# Editing a nanobody against a Paenibacillus DUF952 protein

The target is a DUF952 domain-containing protein from Paenibacillus.

Target sequence: MTIFHFVGQREWDKARGSKCYEPDSLKSEGFIHCCTRIQISGLARRLCEDQPNILLLEMDEALVKKRVIHEDLYGNNQLFPHIYGELNLDAVIGVYTVESAEGDQVTLTPCIDLL

Starting nanobody (VHH), numbered sequentially rather than by an antibody scheme: QVQLQESGGGLVQAGGSLRLSCAASRSYLILLDVNWYRQPPGMQRELVATILNGGTINYADSVKGRFTISRDRARNTVYLQMNSLKPEDTGVYYCNADIRDTRKNQLIIYWGQGTQVTVSS

This is the structural model for those sequences.
């Protein structure tokens, strides 16, 4: 199953230098926030509104070494994938710049050099 | 603006067949990975079938053996052949695709507008 994660350009550049990815949510909440394909457009719209240089990571859930739990911790009436631990970078099968998000359409540019 | 065109929905009796089509609206838009989802009345959208750009095909268990997904690259179109239809197959069927815009080297994640399938008993 493919799961996704939004991350800022600067944060991703640091993670690639460190060979694993440990966002602040691991410390504050105990997991990495992810989403499914259905959930991309809604999250992309909100994130693009607030900040520039957002990347979308595409991950193969079967390659993620830490536990992945699809759960509804916040009463959203939908399940979100959460990674309980650092992300091994070899689980990332694509990296994209989020160019725009309007309605249910998300426009991406592949970032081959960031893989 | 990018659009996927879904067609082939309608009303059919149980045991009947329908063929859904999902096509990109412009020649410079190339369908890559394509998914069919359906939304039954009062329920959440669920995955039905997938055809990856590399040719890998997957089905939901509820449709295996009855539904066939296929691609015509020359027509830039993906089909969902639905045989032996049951009332529980009733719902709005959505095409969801990764689309390459060859003019800009961009990828677009797009949802079609949906096509109604109603299977009467």
């Amino acid at each position: 199953m493919t799961i996704f994660h939004f991350v800022g350009q600067r944060e991703w550049d640091k993670a690639r230098g460190s060979k694993c990815y440990e966002p602040d949510s691991l410390k504050s909440e105990g997991f990495i926030h992810c989403c499914t394909r259905i959930q991309i457009s809604g999250l992309a719209r909100r994130l693009c509104e607030d900040q520039p240089n957002i990347l979308l990571l595409e991950m193969d859930e079967a390659l993620v070494k830490k536990r992945v739990i699809h759960e509804d911790l916040y009463g959203n009436n939908q399940l979100f994938p959460h990674i309980y631990g650092e992300l091994n970078l070899d689980a990332v099968i694509g990296v994209y710049t989020v160019e725009s998000a309007e309605g249910d359409q998300v426009t991406l540019t592949p970032c081959i050099d960031l893989l | 603006q990018v659009q996927l065109q879904e067609s082939g929905g309608g009303l059919v009796q149980a045991g009947g067949s329908l063929r859904l089509s999902c096509a990109a609206s412009r020649s410079y838009l190339i369908l890559l990975d394509v998914n069919w989802y359906r939304q039954p009345p009062g329920m959440q959208r669920e995955l039905v079938a997938t055809i990856l750009n590399g040719g890998t095909i997957n089905y939901a268990d509820s449709v295996k053996g009855r539904f066939t997904i296929s691609r015509d690259r020359a027509r830039n179109t993906v089909y969902l052949q639905m045989n032996s239809l049951k009332p529980e197959d009733t719902g709005v069927y959505y095409c969801n695709a990764d689309i390459r815009d060859t003019r800009k080297n961009q990828l677009i994640i797009y949802w079609g507008q949906g096509t109604q399938v109603t299977v009467s008993s």

All structures and binding effects described here come from computation, with no measurement behind them.

1. What does reversing a charge with D98R do? Asp98, in the binder's CDR3 loop, forms a salt bridge with Arg37 on a target helix. The mutant ranks far worse than the parent sequence, meaning the best design so far, and is dropped. The calculation cannot place it reliably on the target, probably because an attraction between opposite charges has become a repulsion between arginines.

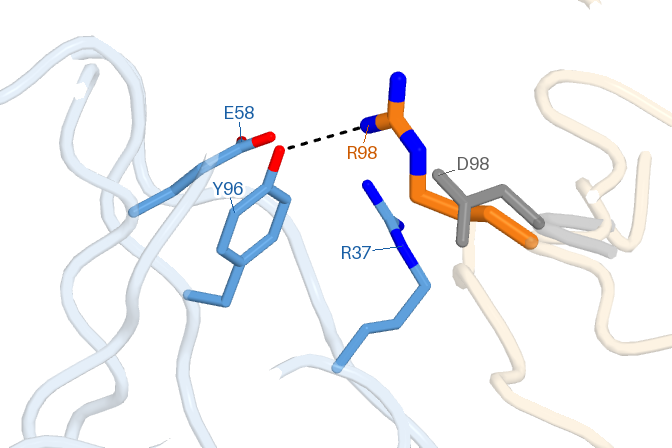
The D98R edit with target Arg37, Glu58 and Tyr96, showing the old side chain in gray, the new one in orange and target residues in blue. Each close-up shows one of several predicted models, with close polar atoms joined by dashes; only those that persist from model to model count as bonds in the text.

2. How does the binder respond to I109A? Its CDR3 residue Ile109 makes a backbone hydrogen bond with target Val106 and rests against Leu108 on the same target strand. The edit is predicted to be very harmful, and no dependable binding arrangement emerges. Alanine could still make the backbone bond, so the likely cause is the loss of hydrophobic side-chain bulk.

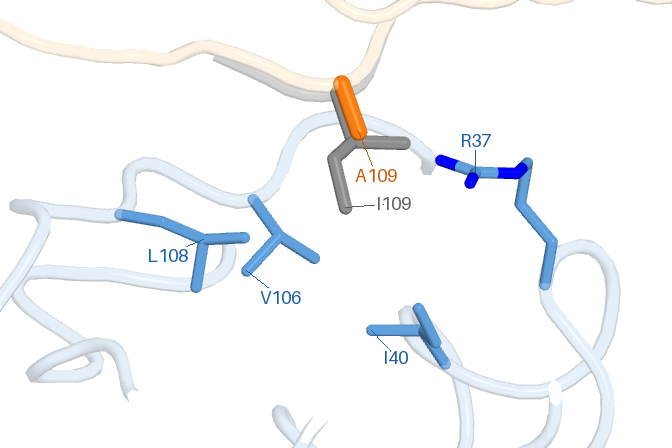
The I109A edit with target Arg37, Ile40, Val106 and Leu108.

3. What happens when D98P puts proline in place of the aspartate that pairs with target Arg37? The modelled interaction gets weaker, and the mutant's position on the target is uncertain. Proline has no charge to offer the arginine, and its ring may also constrain the CDR3 backbone awkwardly.

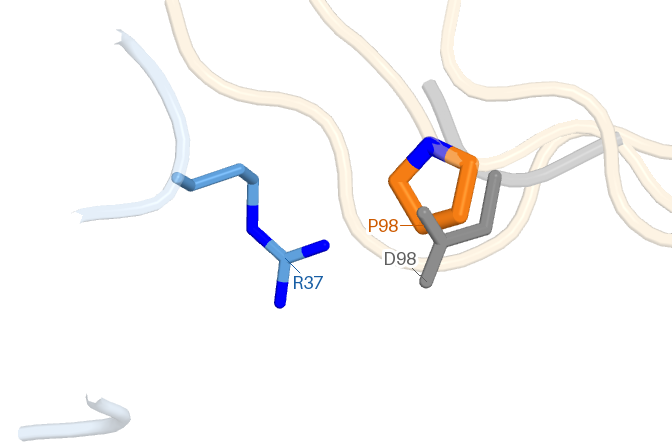
The D98P edit with target Arg37.

4. What about I109F, which replaces the isoleucine beside target Val106 and Leu108 with an aromatic residue? This mutant scores about level with the parent sequence, which stays as it is. Phe109 keeps the backbone bond and the Leu108 contact, and also reaches target Ile40. Elsewhere, binder Ile108 meets target Thr107 and binder Trp111 gains a backbone bond with target Asp104, while binder Asn96 loses its packing against target Arg37. There seems to be room for a larger hydrophobic group, though the added contacts bring no net gain.

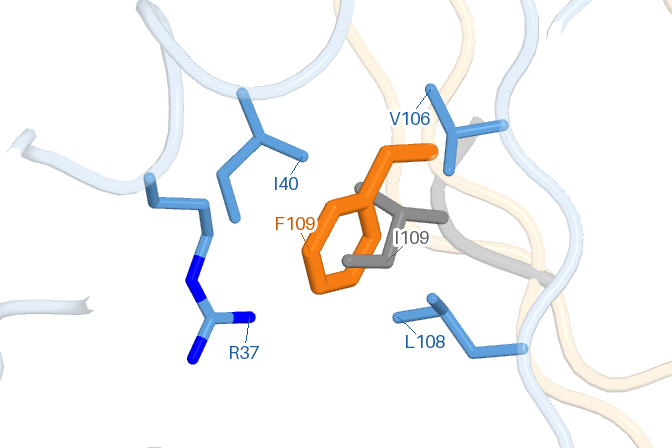
The I109F edit with target Arg37, Ile40, Val106 and Leu108.

5. Does one carbon matter? I109V shortens the binder side chain that lies against target Leu108 while keeping it branched and nonpolar. The edit is disfavored by the calculation, which yields no trustworthy complex. The penalty is smaller than with alanine, suggesting that valine supplies some of the needed bulk but still too little.

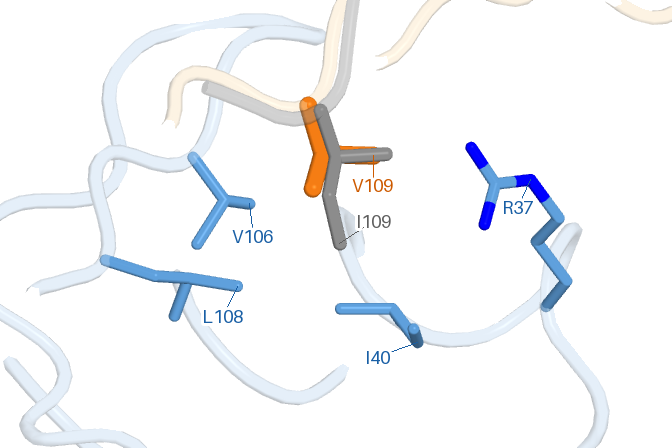
The I109V edit with target Arg37, Ile40, Val106 and Leu108.

6. What comes of D101N, which removes the charge from a CDR3 aspartate that has no lasting contact with the target? The edit is predicted to be harmless but offers no advantage, so it is not kept. Asn101 also stays clear of the target, and although binder Asn96 loses its packing against target Arg37, the ranking hardly moves. This charge appears to matter little, presumably because it has no partner across the interface.

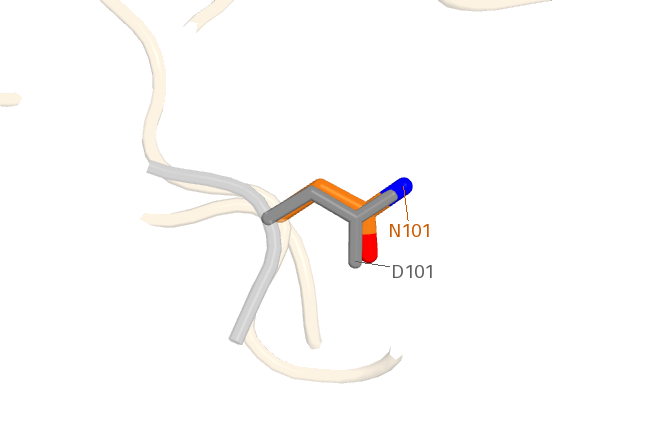
The D101N edit, with no target residue near enough to draw.

7. How does a small polar residue fare beside the target strand? I109S puts serine where the binder's isoleucine bonds to target Val106 and touches Leu108. The mutant scores far below the parent sequence and has no reliable placement. Together with alanine, valine and phenylalanine, this points to a need for a hydrophobic side chain at least as large as isoleucine.

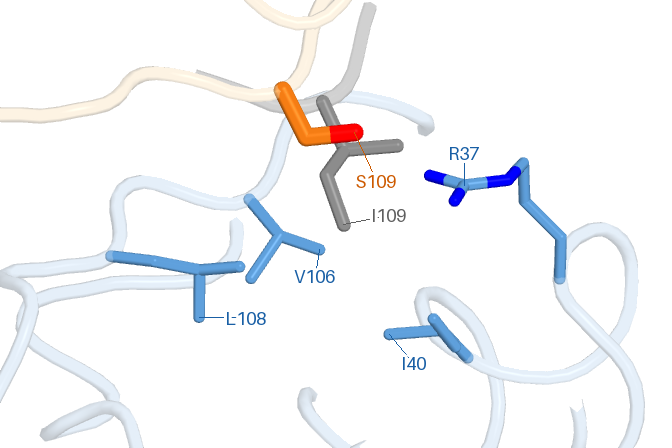
The I109S edit with target Arg37, Ile40, Val106 and Leu108.

8. What does Y110P do to the next CDR3 position, where tyrosine leans on target Gln105? The modelled interaction is essentially unchanged, and the parent sequence stands. Pro110 still touches Gln105, which suggests that this contact does not depend on an aromatic ring.

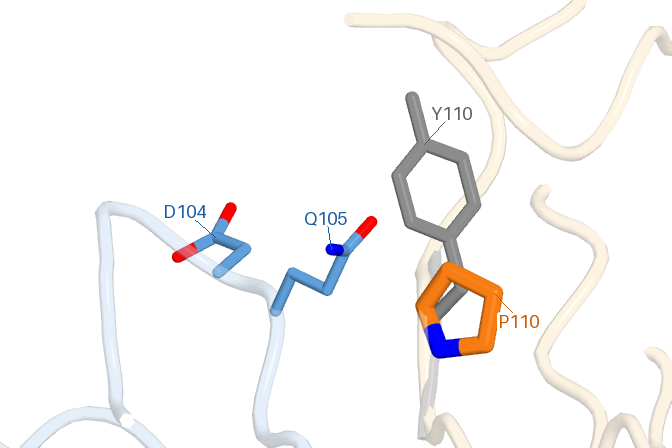
The Y110P edit with target Asp104 and Gln105.

9. Does side-chain shape count at binder Ile99, a CDR3 residue with no consistent target contact? I99L moves the branch point without changing the size. The mutant ranks about the same and is not carried forward. Leu99 does not engage the target either, which probably explains why so mild a swap goes unnoticed.

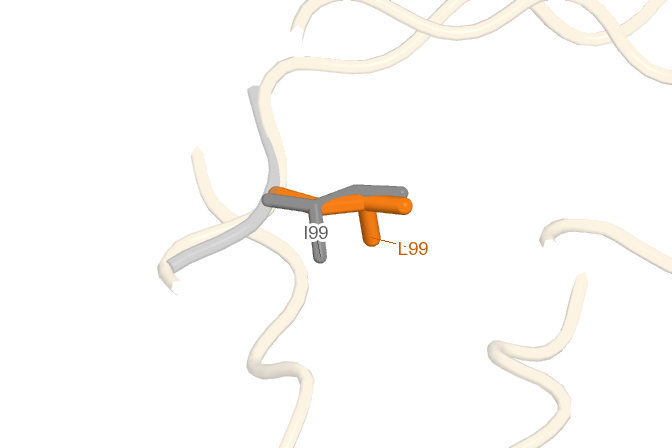
The I99L edit, with no target residue close enough to show.

10. What is the effect of N35L, at a CDR1 asparagine that only grazes target Arg37? It is strongly disfavored by the calculation, and no convincing complex forms. With no new contacts to inspect, the reason is uncertain. A nonpolar leucine may be a poor neighbor for the charged end of Arg37, or it may disturb the nanobody's own structure.

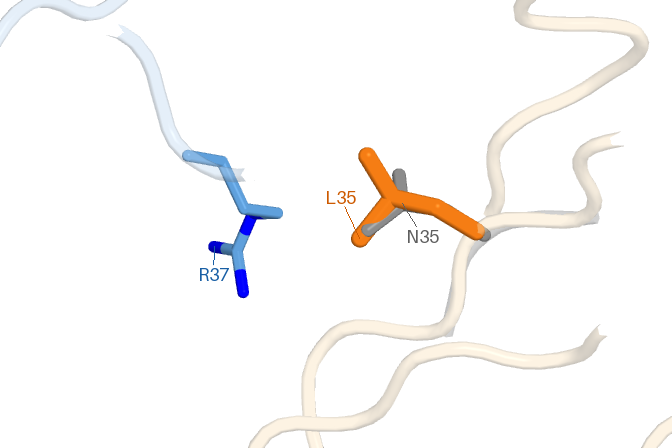
The N35L edit with target Arg37.

11. And what if N35D places a negative charge on that same binder residue at the fringe of target Arg37? The edit is predicted to be neutral, so Asn35 stays. Asp35 does form a salt bridge with Arg37. Binder Gln106 also gains a hydrogen bond to target Thr109 and binder Trp111 a backbone bond to target Asp104, while binder Asn96 loses its packing against Arg37. The new bridge may add little because binder Asp98 already pairs with this arginine, and drawing a charge out of water has a cost.

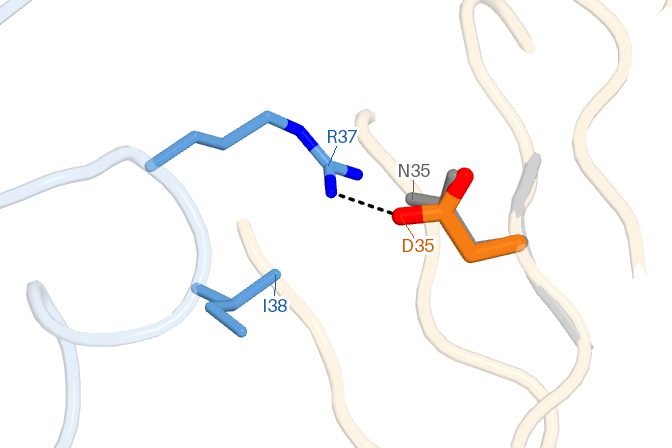
The N35D edit with target Arg37 and Ile38, the old binder overlaid on the new pose.

12. What follows from L29F, which enlarges a CDR1 leucine that makes no regular contact with the target? The modelled interaction gets stronger, and this mutant becomes the parent sequence. Phe29 has no steady partner on the target either. Elsewhere, binder Val2 now touches target Gln105 and binder Trp111 makes a backbone bond with target Asp104, while binder Asn96 no longer nestles against target Arg37. The ring might influence how the loops sit, but the contacts do not clearly explain the gain.

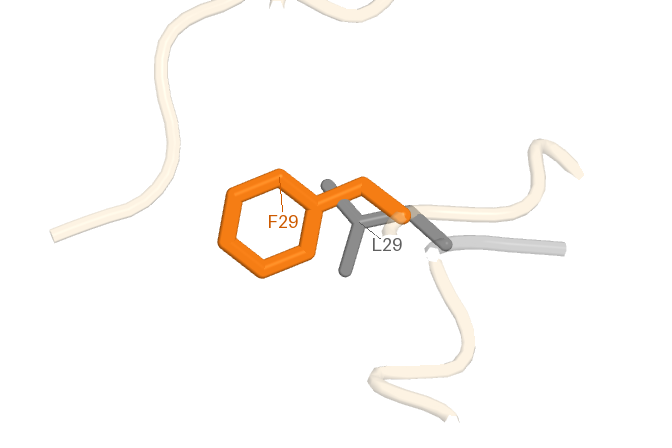
The L29F edit, with no target residue within drawing range.

13. How does Y110N fare, trading the tyrosine that lies against target Gln105 for a small amide? It is predicted to be helpful and joins L29F in the parent sequence. Asn110 stays against Gln105 and hydrogen bonds to both its side chain and its backbone. Binder Asn96 regains its packing with target Arg37, while the binder gives up the Val2 contact with Gln105, an Arg45 contact with target Ile38 and the Trp111 backbone bond with target Asp104. Since tyrosine and proline merely touch Gln105 and rank alike, the added hydrogen bonding is the likely benefit.

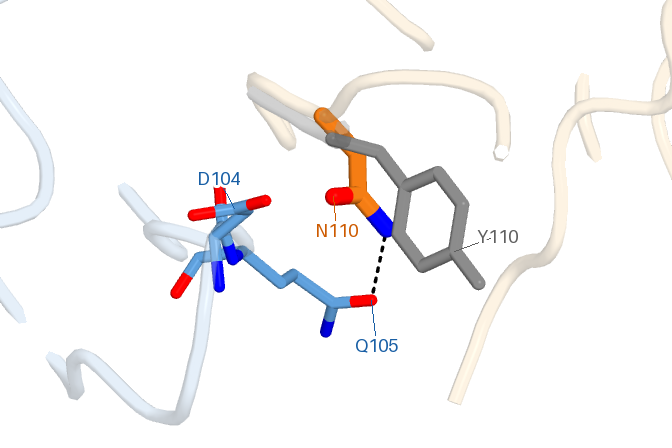
The Y110N edit with target Asp104 and Gln105.

14. What does L107S change? Leu107 in the binder's CDR3 sits against target Tyr96 and Leu108 and shares a backbone hydrogen bond with the latter. The mutant ranks far worse and is set aside. Ser107 preserves the backbone bond but loses the side-chain contacts. Backbone pairing with this strand apparently needs the support of a hydrophobic side chain covering the nearby surface.

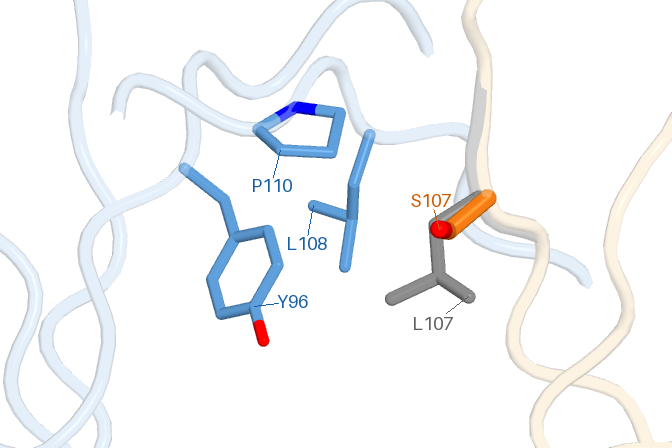
The L107S edit with target Tyr96, Leu108 and Pro110.

15. What happens with N96F, at the base of CDR3, where the binder's asparagine touches target Arg37 and hydrogen bonds to it? The mutant scores far above the parent sequence and takes its place. Phe96 gives up the hydrogen bond but lies against both Arg37 and Ile38 of the target helix, and binder Asp98 now packs closely with Arg37 as well as pairing with its charge. A broad, flat ring suits both an arginine side chain and a nonpolar isoleucine, and that fit probably outweighs the lost bond.

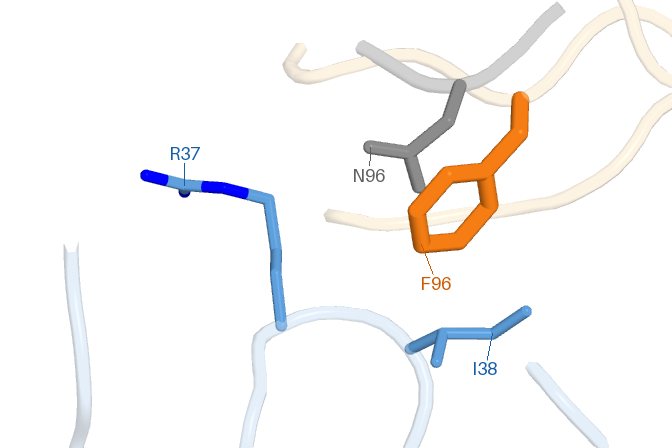
The N96F edit with target Arg37 and Ile38.

16. Does it matter if Q106V turns the CDR3 glutamine touching target Thr107 into a valine? The calculation shows no real preference, and Gln106 is retained. The binder's new valine touches the same threonine. A long polar side chain and a short nonpolar one seem to serve equally well here.

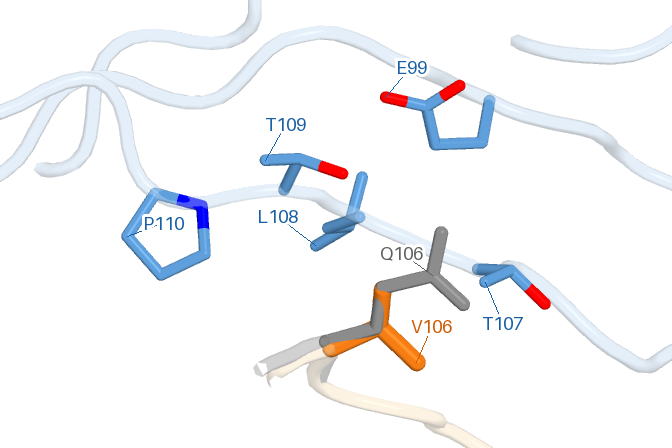
The Q106V edit with target Glu99, Thr107, Leu108, Thr109 and Pro110.

17. How does histidine do at binder position 98? D98H replaces the aspartate that now both presses against target Arg37 and forms a salt bridge with it. The modelled interaction gets much weaker, so Asp98 stays. His98 still touches Arg37 and even hydrogen bonds to it, but the salt bridge is gone. Arginine, proline and histidine all rank below aspartate, which suggests that the negative charge is what counts.

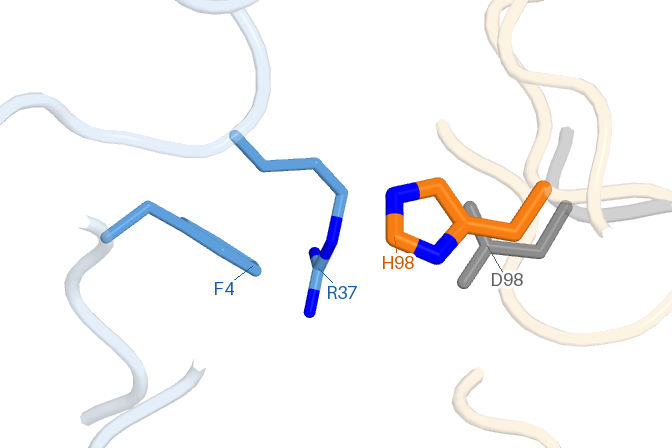
The D98H edit with target Phe4 and Arg37.

18. What does F96M do, exchanging the binder ring that covers target Arg37 and Ile38 for a flexible hydrophobic chain? It is predicted to be very harmful and is not adopted. Met96 touches Arg37 but misses Ile38, and binder Asp98 loses its close packing with Arg37. A hydrogen bond gained between binder Asn110 and the backbone of target Gln105 does not compensate. Hydrophobicity alone seems insufficient, and the breadth and rigidity of the ring probably matter.

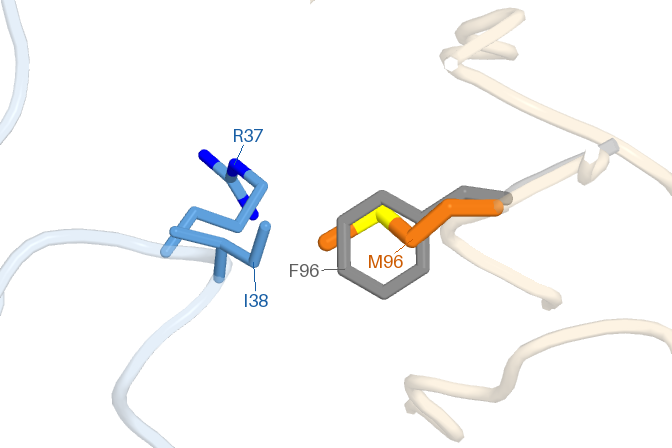
The F96M edit with target Arg37 and Ile38.

The best design overall is mutant 15, which carries L29F, N96F and Y110N. It ranks far better than the starting nanobody, and its interface is predicted with confidence.

Final sequence: QVQLQESGGGLVQAGGSLRLSCAASRSYFILLDVNWYRQPPGMQRELVATILNGGTINYADSVKGRFTISRDRARNTVYLQMNSLKPEDTGVYYCFADIRDTRKNQLIINWGQGTQVTVSS

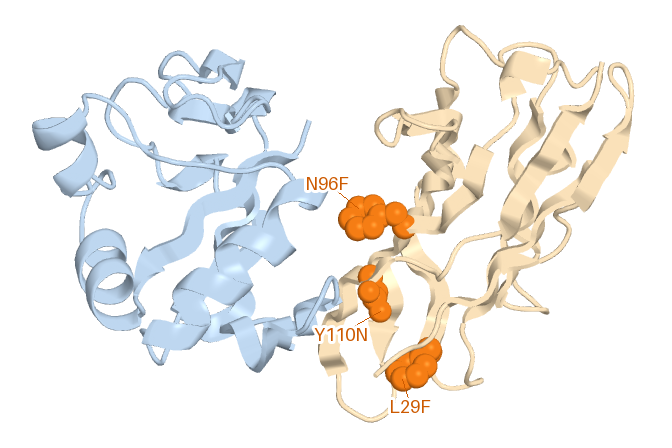
The whole final complex, with the target in pale blue, the binder in pale orange and the side chains that differ from the start as orange spheres.

The predictions favor a binder that holds two parts of this target, mostly through CDR3. The first is the helix bearing target Arg37 and Ile38. Here they favor a negative charge at binder position 98 to pair with Arg37, and an aromatic ring at position 96 to cover both residues. The binder's framework residues Tyr37 and Trp111 also touch Ile38, though no edit tests their contribution.

The second is the target strand from Gln105 to Leu108, which pairs with the backbone of binder residues 107 and 109. Both positions do best with substantial hydrophobic side chains: leucine at 107, and isoleucine or phenylalanine at 109. At binder position 110, the calculation prefers an asparagine that can hydrogen bond to target Gln105. Away from the interface it also favors phenylalanine at binder position 29, for unclear reasons, and it is indifferent to the swaps tried at binder positions 99, 101 and 106.

The binder edits to avoid, by these predictions, are those that remove the charge at 98, replace the ring at 96, shrink the side chains at 107 or 109, or put leucine at 35 beside target Arg37. An added contact does not guarantee a better rank, and in these models a surviving hydrogen bond does not make up for a lost salt bridge or lost hydrophobic packing.